Engineer: The target is a helix-turn-helix domain protein from Turneriella parva: MFSLQYGVDLICTVSRNSPINQKVRARIKALRGTHGLTQAELAERSGVDYKHIQLLEGKTAPSVRLDTLEKICLGFALKLHEFFDDPVFTHADRIAISGKTKTARK

The starting minibinder is: SNEEQYKIFSERAEKRLEELIKKVEDQDKALELILAFSRILIAVKNGKIDAEEGLKIFEEKIKEILS

The predicted pose of the binder on its target:
């Protein structure tokens, strides 16, 4: 199941030392894999240009713009906060909530 | 209810976030703001904090990220 390996190793590696933009791109690629979509199908669903989807998943990509991310989330039928509800963003790095300490999730 | 607090926080924080995103040129900082919003929203949804506390924390994170 090569498609099922789409995000697990990448997410773990990316989430440790990566800038936020790399984590966002990894999440997009993982979601596309989980949904079984080609880049072209994601472009069609999201209304994002096909070349732009290719660039986002390529070797050298600019920071993902918010308007592009919102369209991509719509293409996955996700709200923006649901997109970020993933171990790649919250693995061992939780934003501190006042009066609470949250360790890494198991 | 947690659902009421979630909606209150979501509506107010989304409006605040949209206003900030229009001003922020650094896309990585914009993504950090959205991540902060999302984590606080989850905490409110789970009953860890109410919407008022969530909004206070969000403003603190905004200043930290944009400083």
């Amino acid at each position: 199941m090569f498609s099922l390996q789409y995000g697990v190793d990448l997410i773990c590696t990316v989430s440790r030392n990566s800038p936020i933009n790399q984590k966002v791109r990894a999440r997009i690629k993982a979601l596309r894999g989980t949904h079984g979509l080609t880049q072209a199908e994601l472009a069609e669903r999201s209304g994002v240009d096909y070349k732009h989807i290719q660039l986002l998943e390529g070797k050298t990509a600019p920071s993902v713009r918010l308007d592009t991310l919102e369209k991509i989330c719509l293409g996955f039928a996700l709200k923006l906060h649901e997109f970020f509800d993933d171990p790649v963003f919250t693995h061992a790095d939780r934003i501190a909530i006042s009066g609470k300490t949250k360790t890494a999730r198991k | 209810s947690n659902e009421e607090q979630y909606k209150i926080f979501s509506e107010r924080a989304e409006k605040r976030l949209e206003e900030l995103i229009k001003k922020v040129e650094d896309q990585d900082k914009a993504l950090e703001l959205i991540l902060a919003f999302s984590r606080i929203l989850i905490a409110v949804k789970n009953g860890k904090i109410d919407a008022e506390e969530g909004l206070k924390i969000f403003e603190e994170k905004i200043k930290e990220i944009l400083s």

How does it sit?

Analyst: Every structure and binding effect here is computed, not measured. The binder's second helix supplies most contacts, laying L31, I34 and L35 against a hydrophobic patch formed by target I20, V24, L66, L80, F84 and F89. Binder Q27 and D28 meet target S63 at one end, while S38, L41 and I42 reach target H81 and D85 at the other.

Engineer: The first step is Q27->L + R39->N. Q27 rests against target S63 and R65, and R39 grazes target F89, T90 and D93. True or false: binding changes very little.

Analyst: False; predicted binding deteriorates sharply, and no reliable pose emerges. Leucine may suit that polar edge poorly, but either mutation could be responsible.

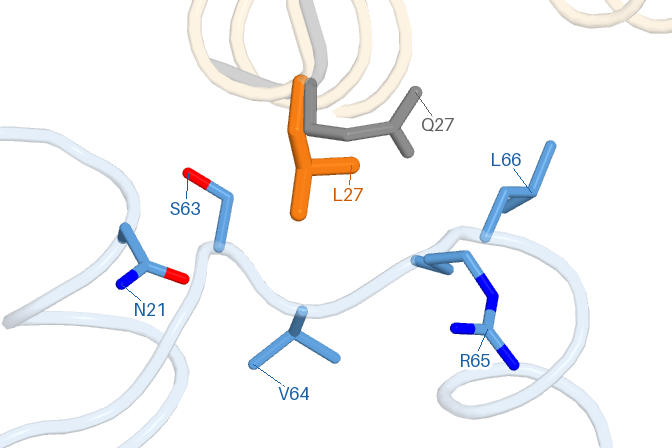
Q27->L overlaid on the earlier pose near target S63, R65 and L66, with the old side chain gray, the new one orange and target residues blue. Throughout, dashed lines are the polar contacts of just the one model drawn; the text counts only contacts that most of the models share.

Engineer: How does L41->Q + K48->D alter recognition? L41 lies against target H81, while K48, in a loop, has no steady partner.

Analyst: Predicted recognition worsens greatly, leaving the placement uncertain. Losing leucine's nonpolar contact with the histidine ring could matter, as could the charge reversal.

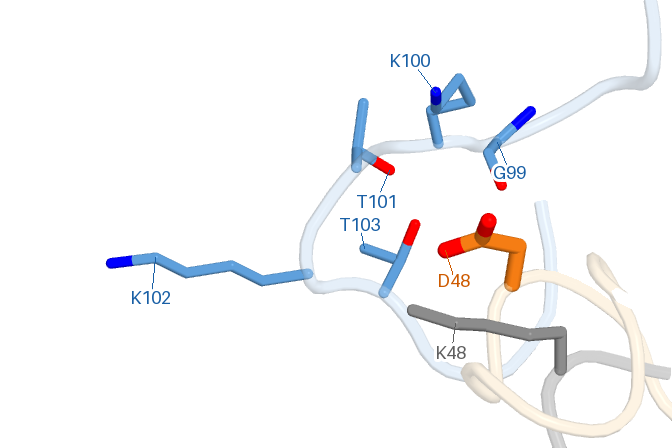
K48->D near target K100, T101 and K102.

Engineer: L35 touches target I20, F84 and F89. Does L35->V + K48->Y, again changing that loop lysine, make a weaker binder?

Analyst: Yes, weaker in the prediction, with no dependable pose. Valine may be too short to reach the phenylalanines, though its effect isn't isolated.

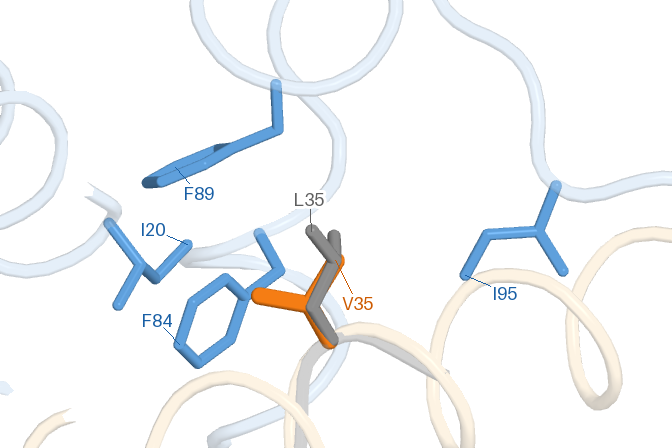
L35->V overlaid on the earlier pose beside target I20, F84 and F89.

Engineer: Y6 hydrogen-bonds to and leans on target H81, and R39 skims the region around target F89. What happens to affinity with Y6->V + R39->P?

Analyst: Predicted affinity falls, and the binder cannot be placed with confidence. Valine's side chain cannot hydrogen-bond, and proline may distort the main binding helix.

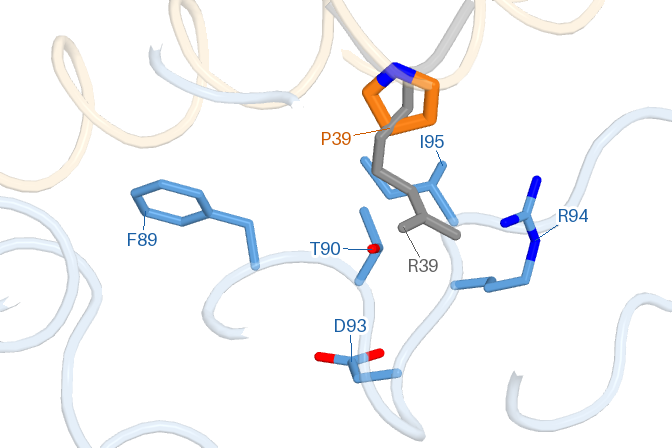
R39->P overlaid on the earlier pose near target F89, T90 and D93.

Engineer: K29 has no lasting target contact. Is K29->D affinity-enhancing, affinity-reducing or neutral?

Analyst: About neutral, as modelled, so the starting design stays. The pose shifts, but aspartate finds no partner either, which probably explains the tolerance.

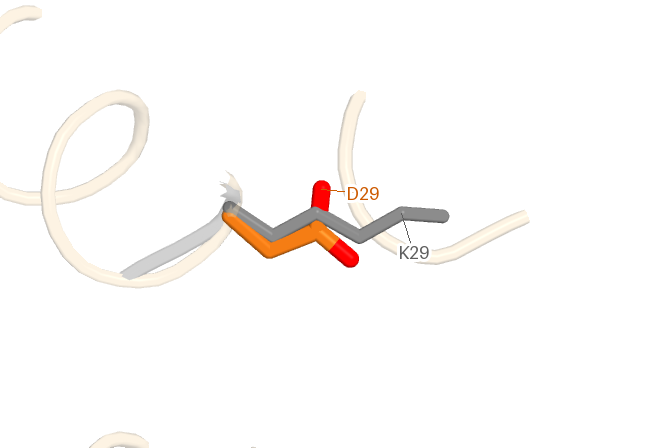
K29->D, with no target residue close enough to draw.

Engineer: Would D28->M + S38->I + R39->N hold the target more firmly? D28 touches target I20 and hydrogen-bonds to target S63, S38 meets target H81 and F84, and R39 makes only glancing contact.

Analyst: No, far less firmly by prediction, and no trustworthy pose appears. Methionine cannot replace aspartate's hydrogen bond, and isoleucine may crowd serine's space, but the three effects can't be separated.

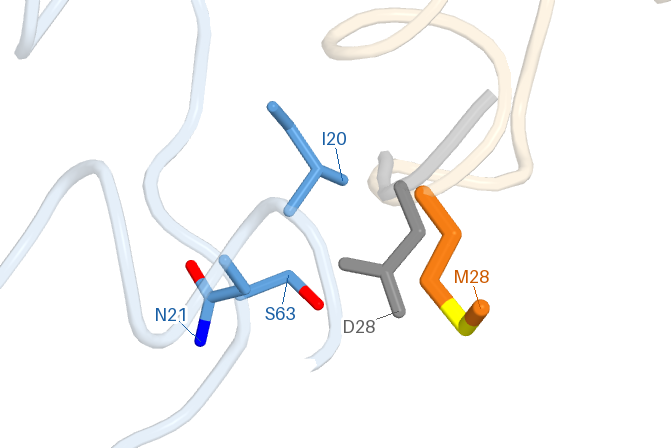
D28->M overlaid on the earlier pose beside target I20, N21 and S63.

Engineer: A30 makes no steady target contact. True or false: A30->L changes binding very little.

Analyst: False; predicted binding improves, making this the current lead. L30 has no steady contact either, but Q27 and R39 gain hydrogen bonds to the backbone of target L66 and F89, respectively. A few packing contacts go, including L35 with target I20. The benefit seems indirect, perhaps through how the helix sits.

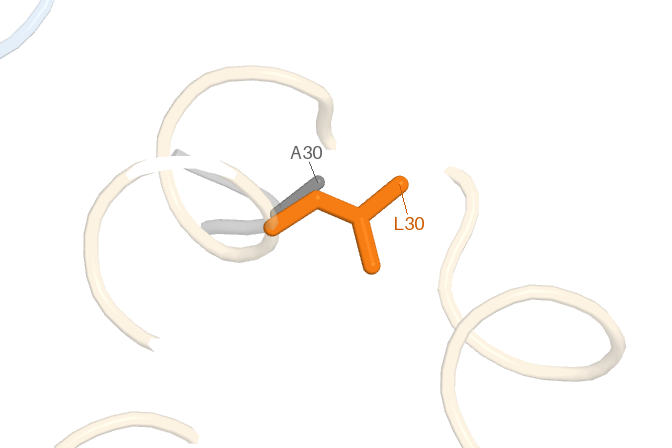
A30->L, with no target residue near enough to show.

Engineer: E32 touches target I20, L41 target H81, and I42 target D85. How does E32->R + L41->K + I42->P alter the current lead's recognition?

Analyst: Modelled recognition worsens. In a shifted pose, K41 forms a salt bridge with target D85, P42 meets target T90, and binder E14 reaches target K79 and H81. However, R32 and D28 lose target I20, I21 loses target L66, and Q27 slips off target R65. The gains apparently don't cover those losses, and proline may also strain the helix.

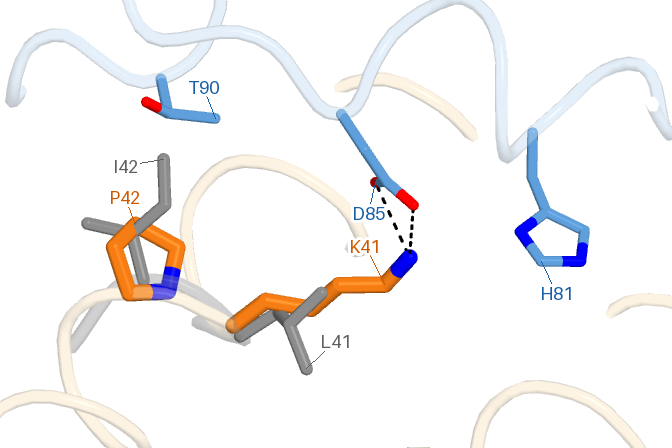
L41->K + I42->P with target H81, D85 and T90.

Engineer: Q27 now lies against target R65 and hydrogen-bonds to the backbone of target L66. Does Q27->F weaken binding?

Analyst: Yes, predicted binding is much weaker, without a reliable pose. This mutation stands alone and, like the earlier leucine, removes a polar amide, suggesting that this edge suits a hydrogen-bonding side chain.

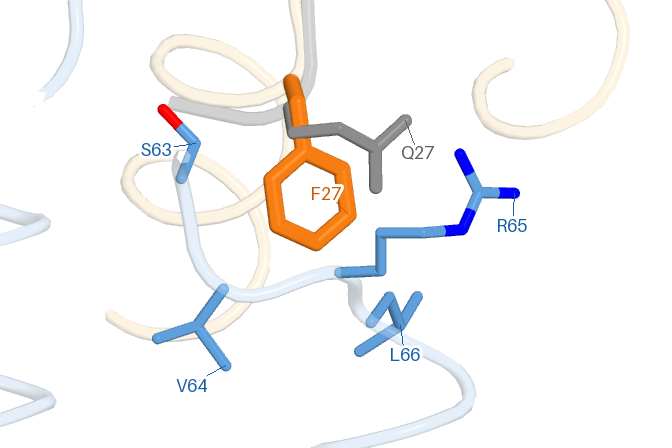
Q27->F overlaid on the earlier pose near target S63, R65 and L66.

Engineer: What happens to affinity with I21->K + L30->A + L41->H? I21 touches target L66, L30 has no steady partner, and L41 meets target H81.

Analyst: Computed affinity falls steeply, and the pose moves. K21 keeps target L66 and adds a salt bridge to target E70, A30 brushes target L66, and H41 stays on target H81. Those contacts don't explain the drop, though undoing the helpful A30->L may contribute.

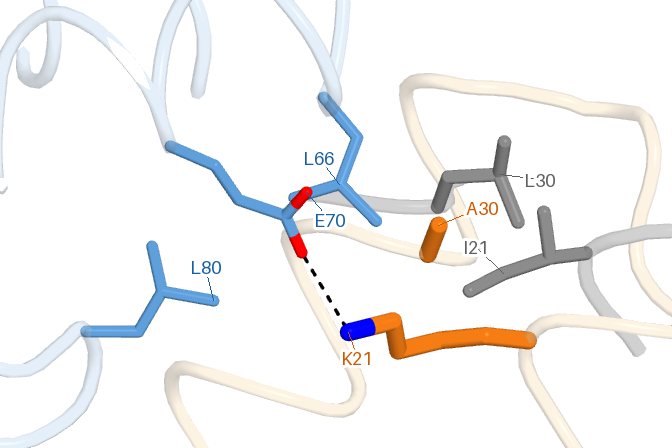
I21->K + L30->A with target L66, E70 and L80.

Engineer: E32 rests on target I20. How would you classify E32->M?

Analyst: Roughly neutral in the prediction, so it isn't kept. M32 still touches target I20, and a shifted pose brings binder A43 against target I97. That I20 contact probably depends more on side-chain carbons than on charge.

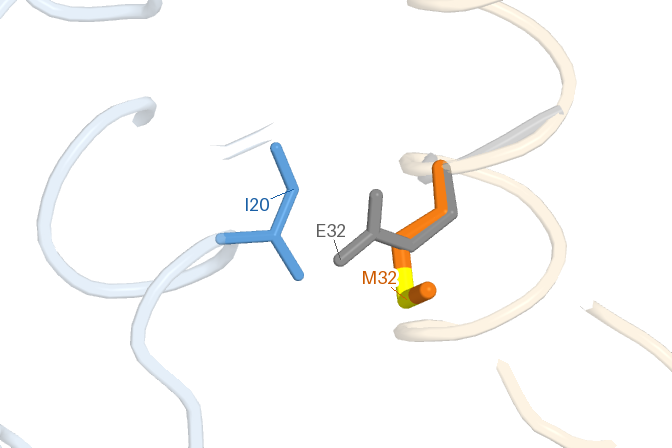
E32->M beside target I20.

Engineer: Would D28->Q + L35->I + R39->M grip more firmly? D28 touches target I20 and hydrogen-bonds to target S18 and S63. L35 sits against target F84 and F89, and R39 bonds to that F89's backbone.

Analyst: No, the expected grip is far looser, with no convincing pose. Both polar anchors change, and isoleucine, branched near the backbone like the earlier valine, may fit the phenylalanines poorly. No single cause is established.

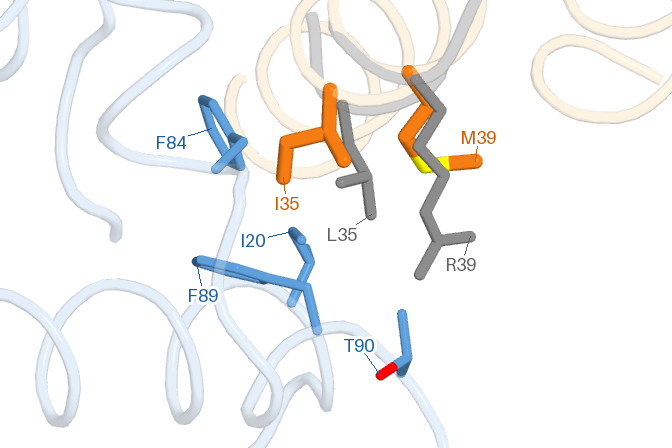
L35->I + R39->M overlaid on the earlier pose near target F84, F89 and T90.

Engineer: Y6 now only grazes target H81, and I21 touches target L66. True or false: Y6->F + I21->R changes binding very little.

Analyst: False; modelled binding improves, and both mutations join the current lead. F6 has no steady contact, while R21 keeps target L66 and forms a salt bridge with target E70. Arginine's carbon stem and charged tip plausibly suit those neighbours. Still, lysine made the same contacts in a much poorer combination, and F6 may share the credit.

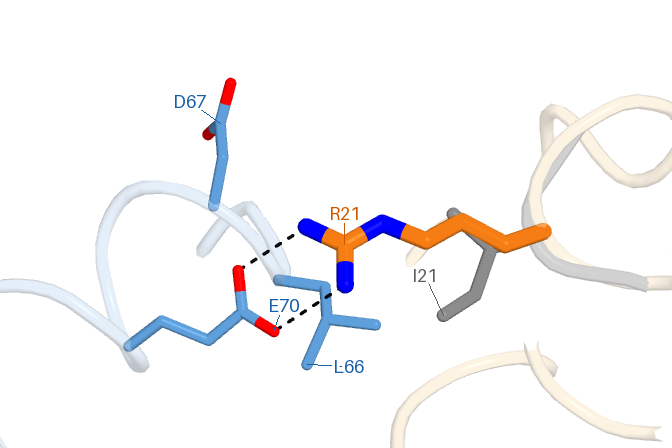
I21->R beside target L66, D67 and E70.

Engineer: K29 still lacks a steady partner. How does K29->D alter recognition in this background?

Analyst: Predicted recognition is essentially unchanged, and lysine stays. D29 engages nothing consistently. The pose shifts, and target H81 loses F37's packing and a backbone hydrogen bond from S38, so those contacts seem dispensable.

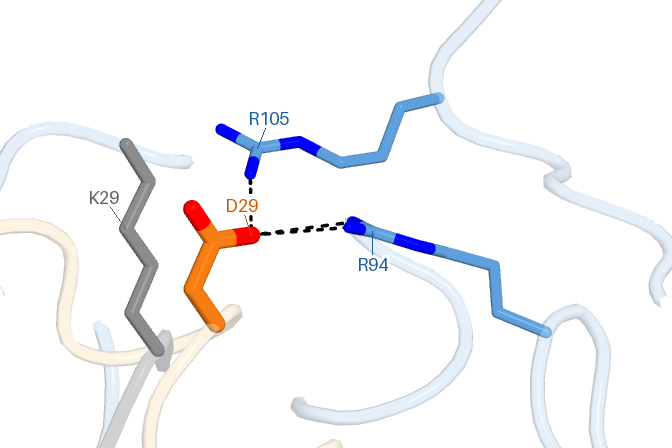
K29->D near target R94 and R105.

Engineer: E25 sits in a loop without a regular target contact. Does E25->N weaken binding?

Analyst: Not weaker, just about equivalent as computed, so the current lead stands. The pose moves, but N25 also stays unengaged, consistent with a position outside the interface.

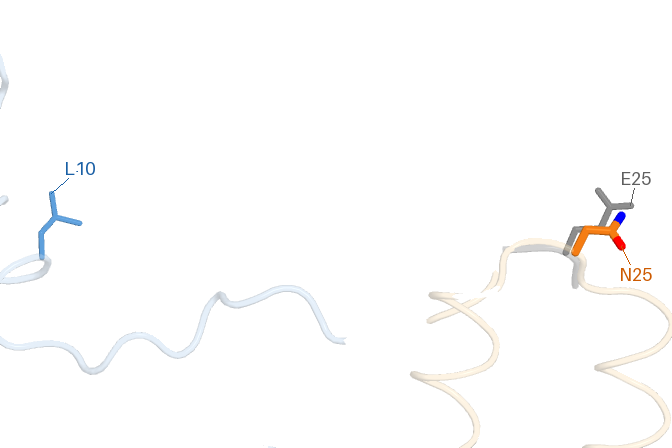
E25->N near target L10.

Engineer: What happens to affinity with Q5->N + I34->A + A43->D? I34 sits against target L66, L80 and F84, while Q5 and A43 have no steady contacts.

Analyst: Predicted affinity rises, and all three are kept. A34 retains target L66 and F84 but loses target L80, while N5 and D43 stay unengaged. S38 regains target F84, though its backbone bond to target H81 goes, as does F37's contact there. Alanine may let the helix settle closer, but its contribution isn't isolated.

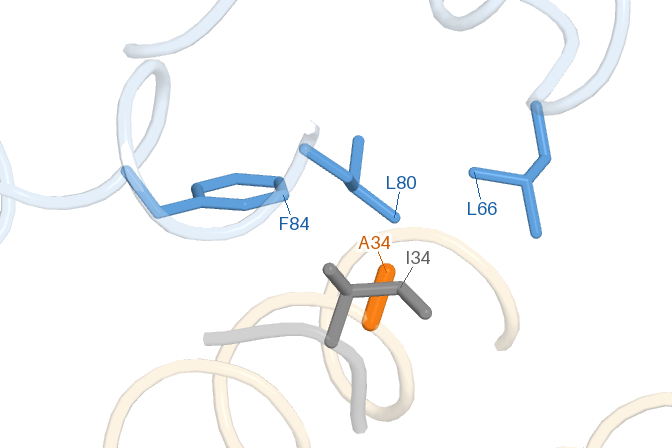
I34->A beside target L66, L80 and F84.

Engineer: Which design is best overall?

Analyst: That last one, carrying Q5->N + Y6->F + I21->R + A30->L + I34->A + A43->D. It is predicted to bind far better than the start, with a confidently modelled interface.

Its sequence is: SNEENFKIFSERAEKRLEELRKKVEDQDKLLELALAFSRILIDVKNGKIDAEEGLKIFEEKIKEILS

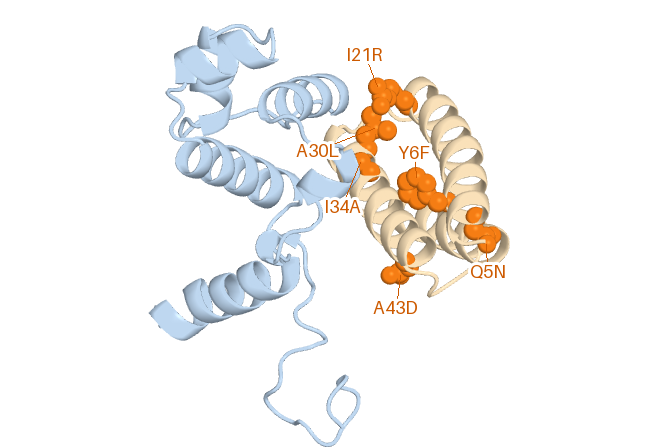
The final complex, with the target pale blue, the binder pale orange and side chains changed from the start as orange spheres.

Engineer: What does this target want from a binder?

Analyst: The predictions favor a helix with a nonpolar centre: L31 against target I20, V24, V64 and L66, L35 against target F84 and F89, and room for just alanine at 34. Small S38, with hydrophobic L41 and I42, covers target H81, F84 and D85. Leucine at 30 appears to help indirectly.

At the edges, they favor polar side chains: Q27 by target R65, D28 bonding to target S63, R39 reaching the backbone of target F89, and R21 spanning target L66 and E70. Binder positions 25, 29 and 32 tolerate some change.

They argue most directly against a bulky hydrophobe at 27. From combined mutations only, they also caution against proline in the binding helix, valine or isoleucine at 35, polar residues at 41, and replacing D28 or R39. A new salt bridge does not guarantee better predicted binding.